Designing a nanobody against a Phytophthora RxLR effector

Target, a Phytophthora RxLR effector protein or one domain of it: MWAKNTHVVKSLVDTRKVAKAKKLYTQGASYHAFLKANISPEQLYRALDLERDMRNAMKFDGNWASLHNNPRFMIWRKYDTIWTGVQNKKMGVV

Starting nanobody: QVQLQESGGGLVQAGSSLRLACAATGSIFSDLFLGWYRQAPGKQRGMVAIIVSEPIFNYADSVKGRFTISRDNAKNTVYLQMNSLKPEDTATYYCHAVDPDVPPLNKGKGGYWGQGTQVTVSS

The two are predicted to dock like this:
């Protein structure tokens, strides 16, 4: 029952996948390497510590400009788009 | 351009629940980053909850476990389910939307705001 009380906070995340994503990122790996390792966008979001950046940018007045200039956020955004496209192709969604 | 309209606010007693809704028009809703902010008199407008991608949510510490943000893309609507309301939750609640693919270069600021809906929680 504990997991239901934390669903507003991200549920249990495979920490080994998060650690792998961080390693791939620090190695400068391509997006293909992340796909091959089956890293989800959520795992990459956590590996890049983007929740902190989001909280800081959005705390009072929504400072989208600061996130747009954040290279880690923009890498994550592009990966999320790529991942979604791959998942949609698997499900027959274009 | 995105237009946002909040609804669902009201006066309730502590311990009650409310569900706020925000209808969006103008842009492809499923691509938007969405959020709820609140402002009480004498305080800055502060983040309550944001949704970046479906499993990725951020909540203010003061609302974790009580509030849930969700979206319904078929209705172009974002919701804030507020449970176990406290007098400290009394505020004007604002809907916020950001198109992450629009550069902020010529806007000065990012995102769009609704007009707000009042939530008042009496003890």
């Amino acid at each position: 029952m504990w997991a239901k009380n934390t669903h507003v906070v991200k549920s249990l995340v495979d920490t080994r996948k998060v650690a792998k994503a961080k390693k791939l990122y620090t190695q400068g790996a391509s997006y293909h390497a992340f796909l091959k390792a089956n890293i989800s966008p959520e795992q990459l979001y956590r590996a890049l510590d983007l929740e902190r950046d989001m909280r800081n940018a959005m705390k009072f007045d929504g400072n989208w400009a600061s996130l747009h200039n954040n290279p880690r956020f923009m890498i994550w955004r592009k990966y999320d788009t790529i991942w979604t496209g791959v998942q949609n192709k698997k499900m027959g969604v274009v | 351009q995105v237009q946002l309209q909040e609804s669902g606010g009201g006066l309730v007693q502590a311990g009650s629940s409310l569900r706020l809704a925000c209808a969006a028009t103008g842009s492809i809703f499923s691509d938007l980053f969405l959020g709820w902010y609140r402002q009480a008199p004498g305080k800055q407008r502060g983040m309550v909850a944001i949704i970046v991608s479906e499993p990725i949510f951020n909540y203010a510490d003061s609302v974790k476990g009580r509030f849930t943000i969700s979206r319904d893309n078929a209705k172009n609507t974002v919701y804030l389910q507020m449970n176990s309301l406290k007098p400290e939750d009394t505020a004007t609640y604002y809907c916020h939307a950001v198109d992450p693919d629009v550069p902020p270069l010529n806007k000065g600021k990012g995102g769009y705001w609704g007009q707000g809906t009042q939530v008042t929680v009496s003890s």

The target site is mostly helical. It offers nonpolar and aromatic side chains (Y45, M54, M58, W64, F73, W76), charged ones (E42, E51, R55, R77, D80), and a loop at F60 to G62. The nanobody meets it with all three CDRs and part of its framework. Numbering is sequential along each chain, rather than following an antibody scheme.

Every structure and binding effect here is inferred by computation, not observed. Substitutions are always in the binder, and each mutant is compared with the parent sequence, the best design up to that point.

1. Can V52S and Y59H be made without losing binding? No, predicted binding drops. In the parent sequence, CDR2's V52 rests against target M54 and W76, while binder Y59 makes a backbone hydrogen bond to target R55. The mutant has no reliable pose. A small polar serine may suit that greasy surface poorly, though the histidine could also contribute.

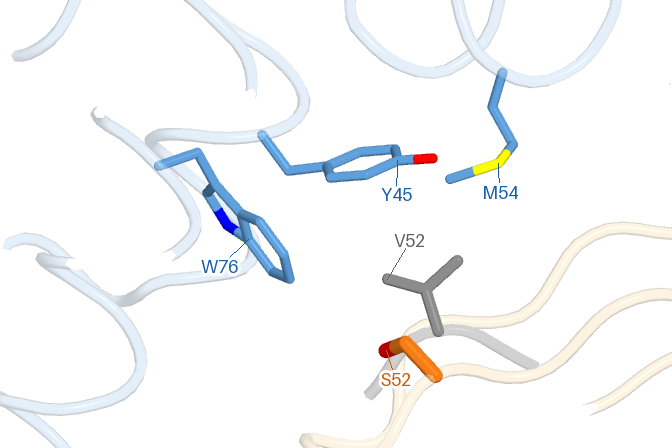
V52S overlaid on the parent pose, with the old side chain gray, the new one orange, and target Y45, M54 and W76 blue. Each close-up shows one of several predicted models, with close polar atoms joined by dashes; the description keeps to bonds found in a majority of the models.

2. Does binding go down after I56G and P100W? No, it is predicted to stay about level. Glycine gives up CDR2's contacts with target E42, Y45 and W76. In CDR3, tryptophan trades proline's contact with target W64 for L67, H68, F73 and M74, keeping R77. Gains and losses may cancel, but the pose also shifts. The parent sequence stays.

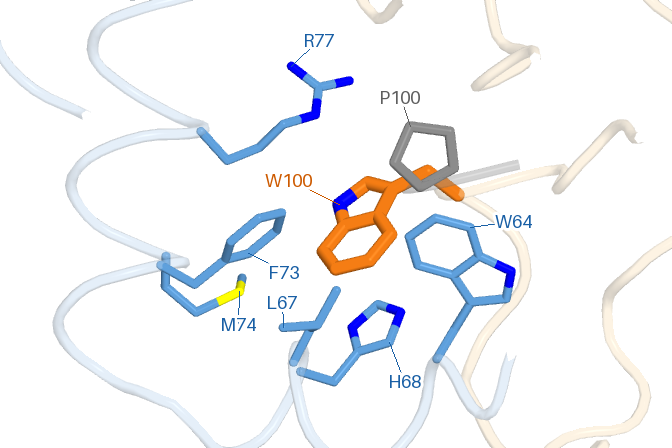
P100W with target W64, L67, H68, F73, M74 and R77.

3. How do P55Y, N58A, D101W and P104T affect binding? Very negatively, the prediction says. In the parent sequence, CDR2's P55 touches target E42 and N58 only grazes the site. CDR3's D101 forms a salt bridge with target R77, and P104 lies against target W64, A65 and H68. Losing the charge pair may hurt, but with no dependable pose the causes cannot be separated.

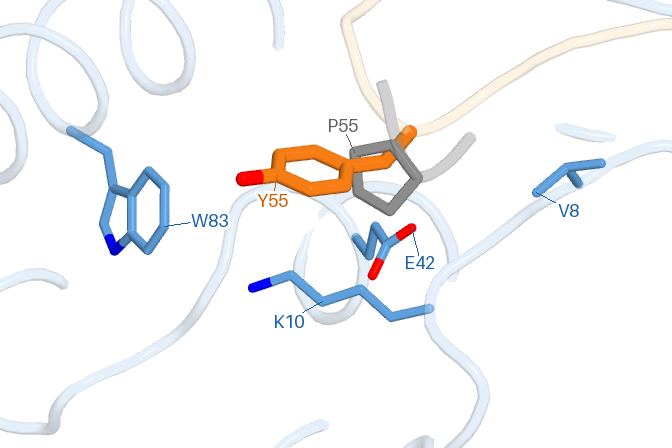
P55Y with target V8, K10, E42 and W83.

4. Would S53D, I56L, D99N and G110L bind any differently from the parent sequence? Yes, far more weakly, as modelled, and without a settled pose. CDR2's S53 and I56 both touch target W76 in the parent, whereas CDR3's D99 and G110 only brush the target. Putting a charge against that aromatic ring is one possible cause among several.

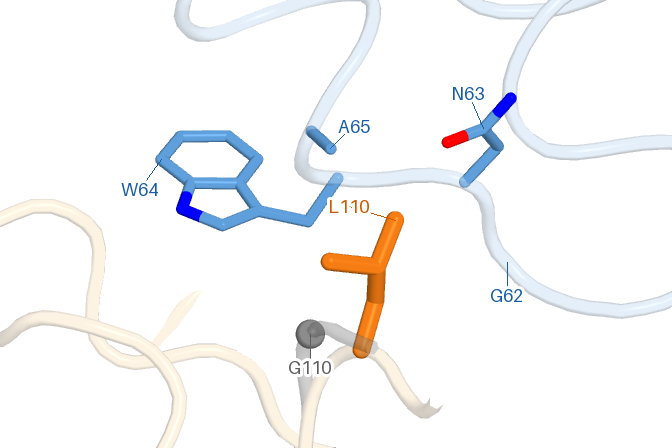
G110L overlaid on the parent pose, with target G62, N63, W64 and A65.

5. Can V52L and V98N be made without costing binding? Yes, binding is predicted to improve. Binder L52 keeps target M54 and W76 and adds Y45, suggesting that the longer side chain fills this hydrophobic patch better. CDR3's N98 touches target W64, as valine did. Binder S53 trades its contact with target W76 for a hydrogen bond to D80, and binder H96 gains one to target W64. Both substitutions enter the parent sequence.

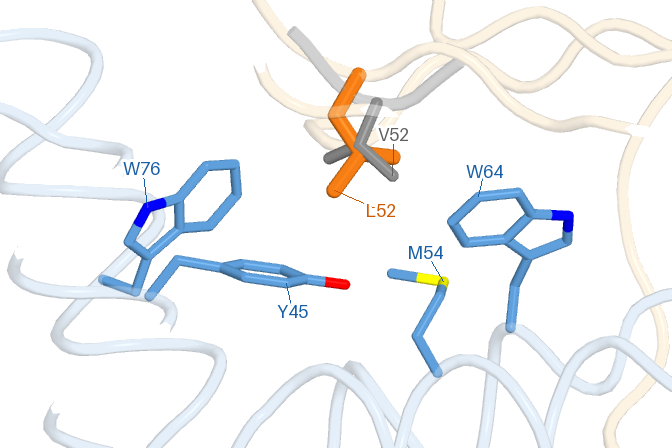
V52L with target Y45, M54, W64 and W76.

6. Is binding reduced by D99E and P100L? Yes, it is expected to fall. Neither acid at CDR3 position 99 holds a steady contact. Binder P100 lies against target R77, but leucine here only skims target W64, and binder F33 loses target W76. The thinner packing may explain the decline.

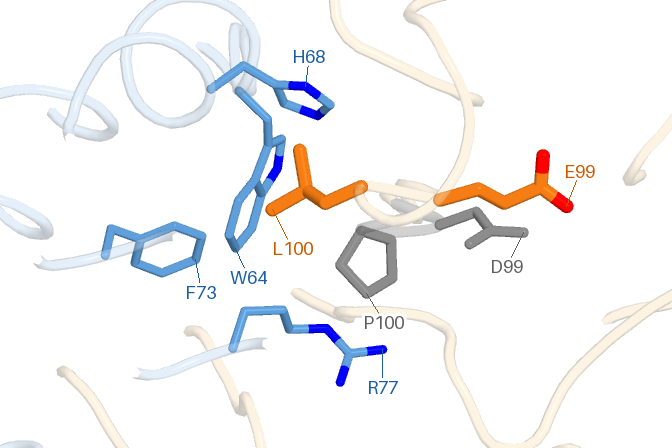
P100L and D99E with target W64, H68, F73 and R77.

7. What is the impact of S53T, N58L, D99E and P100L? Positive, by prediction. Binder T53 packs against target W76 and D80, replacing serine's hydrogen bond. Binder L58 gives up asparagine's hydrogen bond to target Y45, keeps M54 and adds E51. Binder E99 still has no steady partner, L100 makes a backbone hydrogen bond to target R77, and D101 loses its salt bridge. Since the CDR3 pair fared worse alone, the two CDR2 substitutions together make the difference, perhaps through added nonpolar surface. All four are kept.

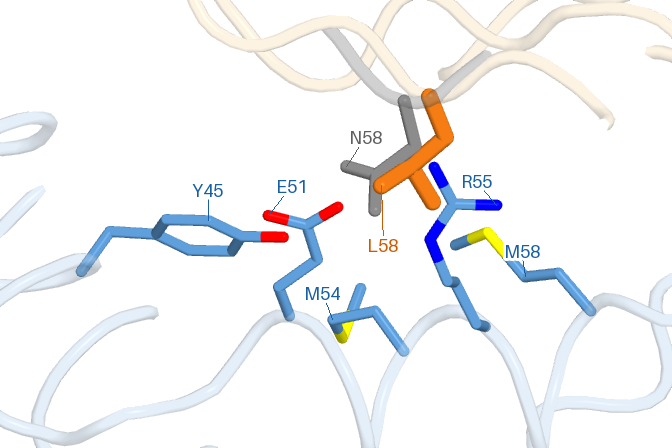
N58L with target Y45, E51, M54, R55 and M58.

8. Would P55K and V102L change how well the nanobody binds? Yes, it is predicted to bind more strongly. CDR2's K55 only grazes target E42, which proline packed against. At CDR3 position 102, a faint contact with target H68 gives way to faint ones with M74, R77 and K78. These contacts do not explain the gain. Both substitutions carry forward.

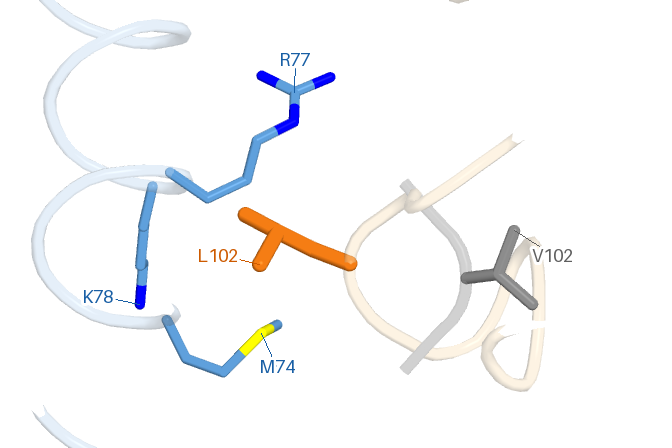
V102L with target M74, R77 and K78, the old binder overlaid on the new pose.

9. Can F33D and N98A be introduced without losing binding? No, computed binding falls sharply, and no convincing pose emerges. In the parent sequence, CDR1's F33 sits against target W64 and R77, and CDR3's N98 also touches W64. Aspartate could in principle pair with arginine, but it removes an aromatic ring and probably buries a charge beside tryptophan.

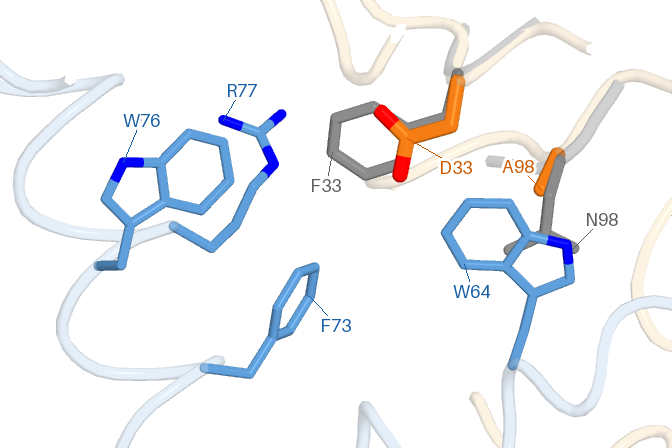
F33D and N98A overlaid on the parent pose, with target W64, F73, W76 and R77.

10. Does binding decline with L52Y, L58W, L100G and G108A? Yes, steeply, in the prediction. Binder G108 barely reaches the target, but all three leucines make contacts in the parent sequence, with L100 now against target W64, H68 and F73. Larger rings may crowd CDR2 while glycine strips packing from CDR3, though the mutant's pose is too uncertain to tell.

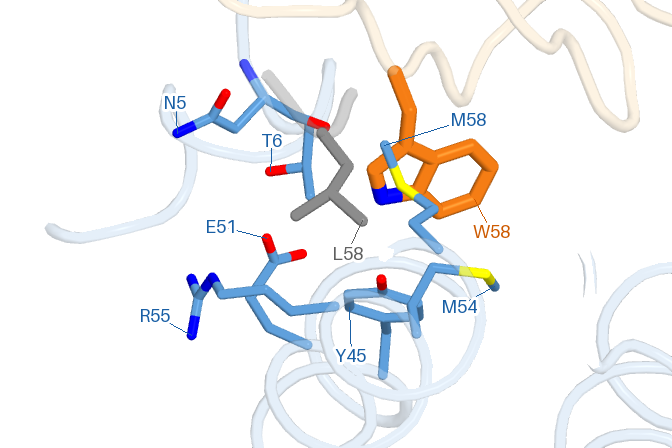
L58W with target N5, T6, Y45, E51, M54, R55 and M58.

11. How would you describe the effect of F33D, L52K, L58M and N98L? Strongly negative, as computed, with no trustworthy pose. Binder positions 33 and 52 bring charges to the surface formed by target Y45, M54, W64 and W76, where shedding their water would probably be costly. The nonpolar substitutions, at 58 beside target M54 and at 98 beside target W64, cannot be judged separately.

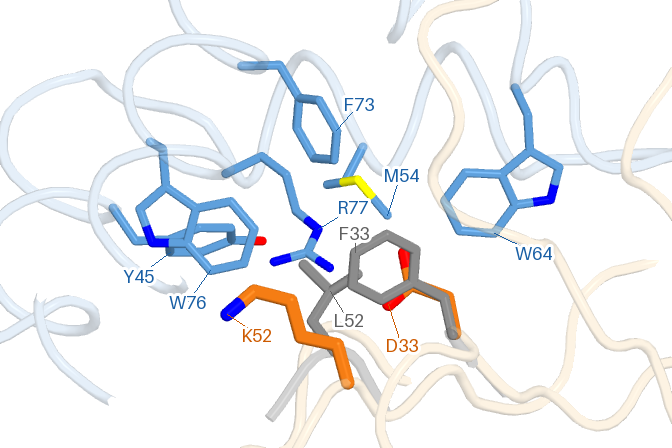
L52K and F33D overlaid on the parent pose, with target Y45, M54, W64, F73, W76 and R77.

12. Would L58D and L100V bind differently from the parent sequence? Yes, predicted binding is much weaker. Binder D58 forms a salt bridge with target R55 but loses leucine's packing on E51, M54 and R55. The shorter V100 leaves target W64, H68 and F73 for R77, with a backbone hydrogen bond there. The new polar contacts apparently do not repay the lost packing.

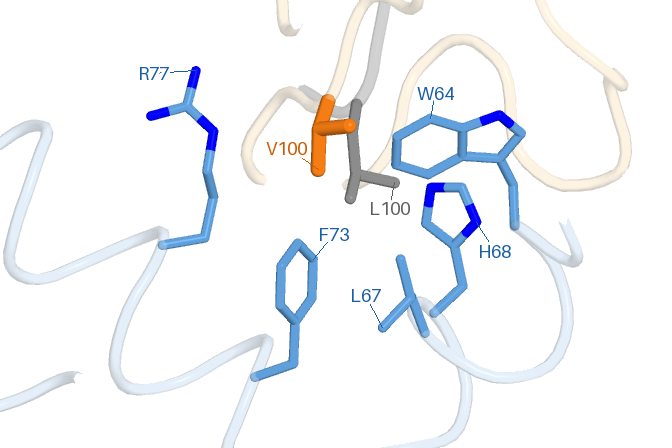
L100V with target W64, L67, H68, F73 and R77.

13. Can L58M and L102N be made at no cost to binding? No, binding is expected to drop. Binder M58 touches the same target residues as leucine: E51, M54 and R55. Binder N102 only brushes target H68, in place of equally light contacts with M74, R77 and K78. The contacts offer no clear explanation.

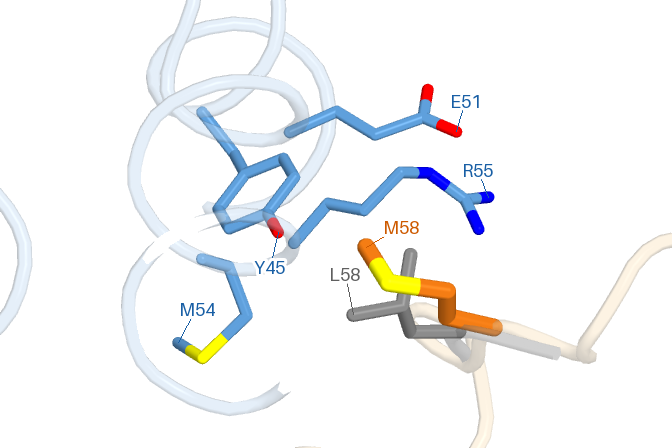
L58M with target Y45, E51, M54 and R55.

14. Does binding go down after K55R, H96Y, K107T and G108Y? Yes, in the model it does. CDR3's Y96 keeps histidine's hydrogen bond to target W64 and adds packing, and Y108 now lies against target W64 and A65. Binder R55 and T107 remain marginal, near target E42 and H68 respectively. The decline comes despite the added contacts and is unexplained by them.

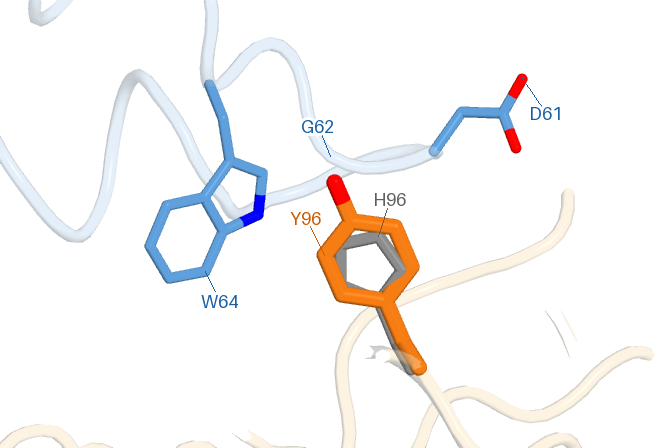
H96Y with target D61, G62 and W64.

15. What is the impact of L52F and Y59L? Negligible, according to the prediction. Binder F52 keeps target W76 and trades Y45 and M54 for D80, while binder F33 picks up target M54 and W76, perhaps compensating. Binder L59 retains the hydrogen bond to target R55, which uses the binder's backbone and so needs no tyrosine ring. The parent sequence is unchanged.

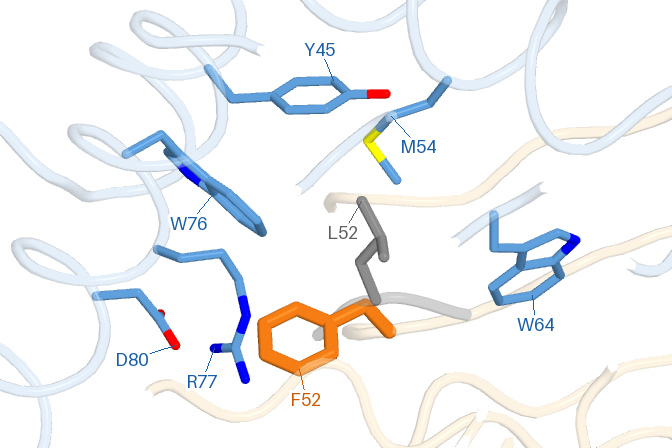
L52F with target Y45, M54, W64, W76, R77 and D80.

16. Would F33L, T53P, I56S and Y59K alter binding? Yes, it is predicted to be far weaker, with no reliable pose. Binder position 33 loses its ring beside target W64, and 53 and 56 both change beside target W76. Proline may also distort CDR2, and binder K59 could be repelled by target R55. No single cause is isolated.

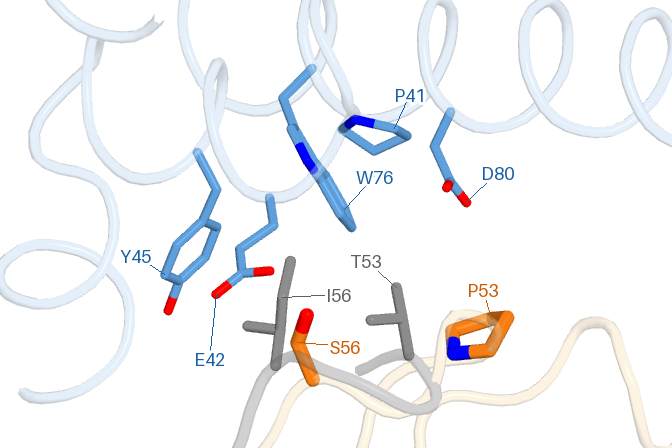
I56S and T53P overlaid on the parent pose, with target P41, E42, Y45, W76 and D80.

17. Can L52Y and L58D be made without losing binding? No, a large drop is predicted. Binder Y52 touches target M54 and M58 but leaves Y45 and W76. Binder D58 again pairs with target R55, yet sits close to the like charge of target E51. Binder F33 and H96 both lose target W64. Repulsion and disrupted aromatic contacts may each contribute.

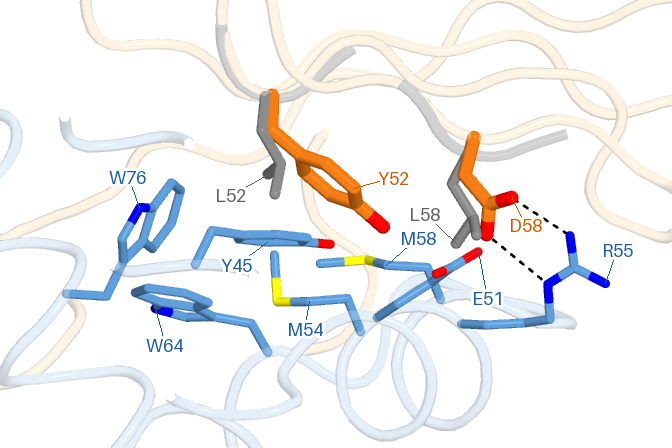
L52Y and L58D with target Y45, E51, M54, R55, M58, W64 and W76.

18. Is binding reduced by N98A and K109I? No, it is predicted to rise. CDR3's A98 still touches target W64, and neither residue at binder position 109 makes a steady contact, so the contacts leave the gain unexplained. Alanine is evidently acceptable at 98, which points to F33D as the likelier problem in mutant 9. Both substitutions are kept.

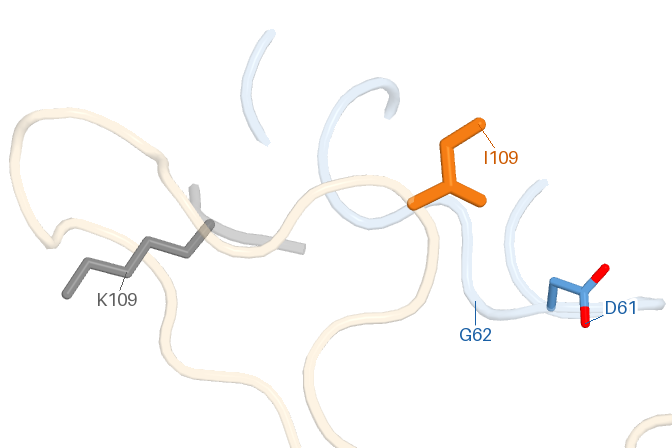
K109I with target D61 and G62, the old binder overlaid on the new pose.

Mutant 18 is the best design, with a confidently modelled interface and far better predicted binding than the start. It carries V52L, S53T, P55K, N58L, V98A, D99E, P100L, V102L and K109I.

Final nanobody: QVQLQESGGGLVQAGSSLRLACAATGSIFSDLFLGWYRQAPGKQRGMVAIILTEKIFLYADSVKGRFTISRDNAKNTVYLQMNSLKPEDTATYYCHAAELDLPPLNKGIGGYWGQGTQVTVSS

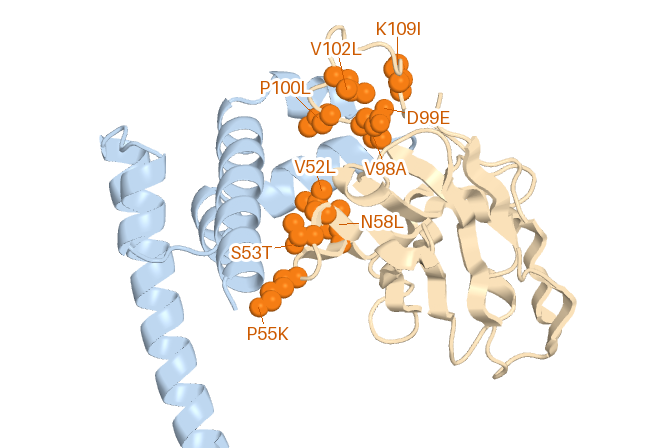
The final complex, with the target pale blue, the binder pale orange, and side chains that differ from the start as orange spheres.

The predictions favor nonpolar coverage of the target's aromatic and methionine surface, mostly with medium-sized side chains. In CDR2, that means L52 against target Y45, M54, W64 and W76, T53 against W76, I56 against E42, Y45 and W76, and L58 against E51, M54 and R55. Around target W64, they favor the binder's aromatic F33, hydrogen-bonding H96, small A98 and nonpolar L100, although L100 helped or hurt depending on its accompanying substitutions.

Polar contacts complete the modelled interface. Binder D101 pairs with target R77, and framework R45 with target D61. Binder Y37 hydrogen-bonds to the backbone of target M58 and G62, while the backbones of binder M47 and Y59 bond to target K59 and R55.

The predictions disfavor charge at binder positions 33, 52 and 58, even when it buys a salt bridge, and serine or tyrosine at 52, where phenylalanine is tolerated. Because every mutant combines substitutions, these preferences for individual positions remain inferences.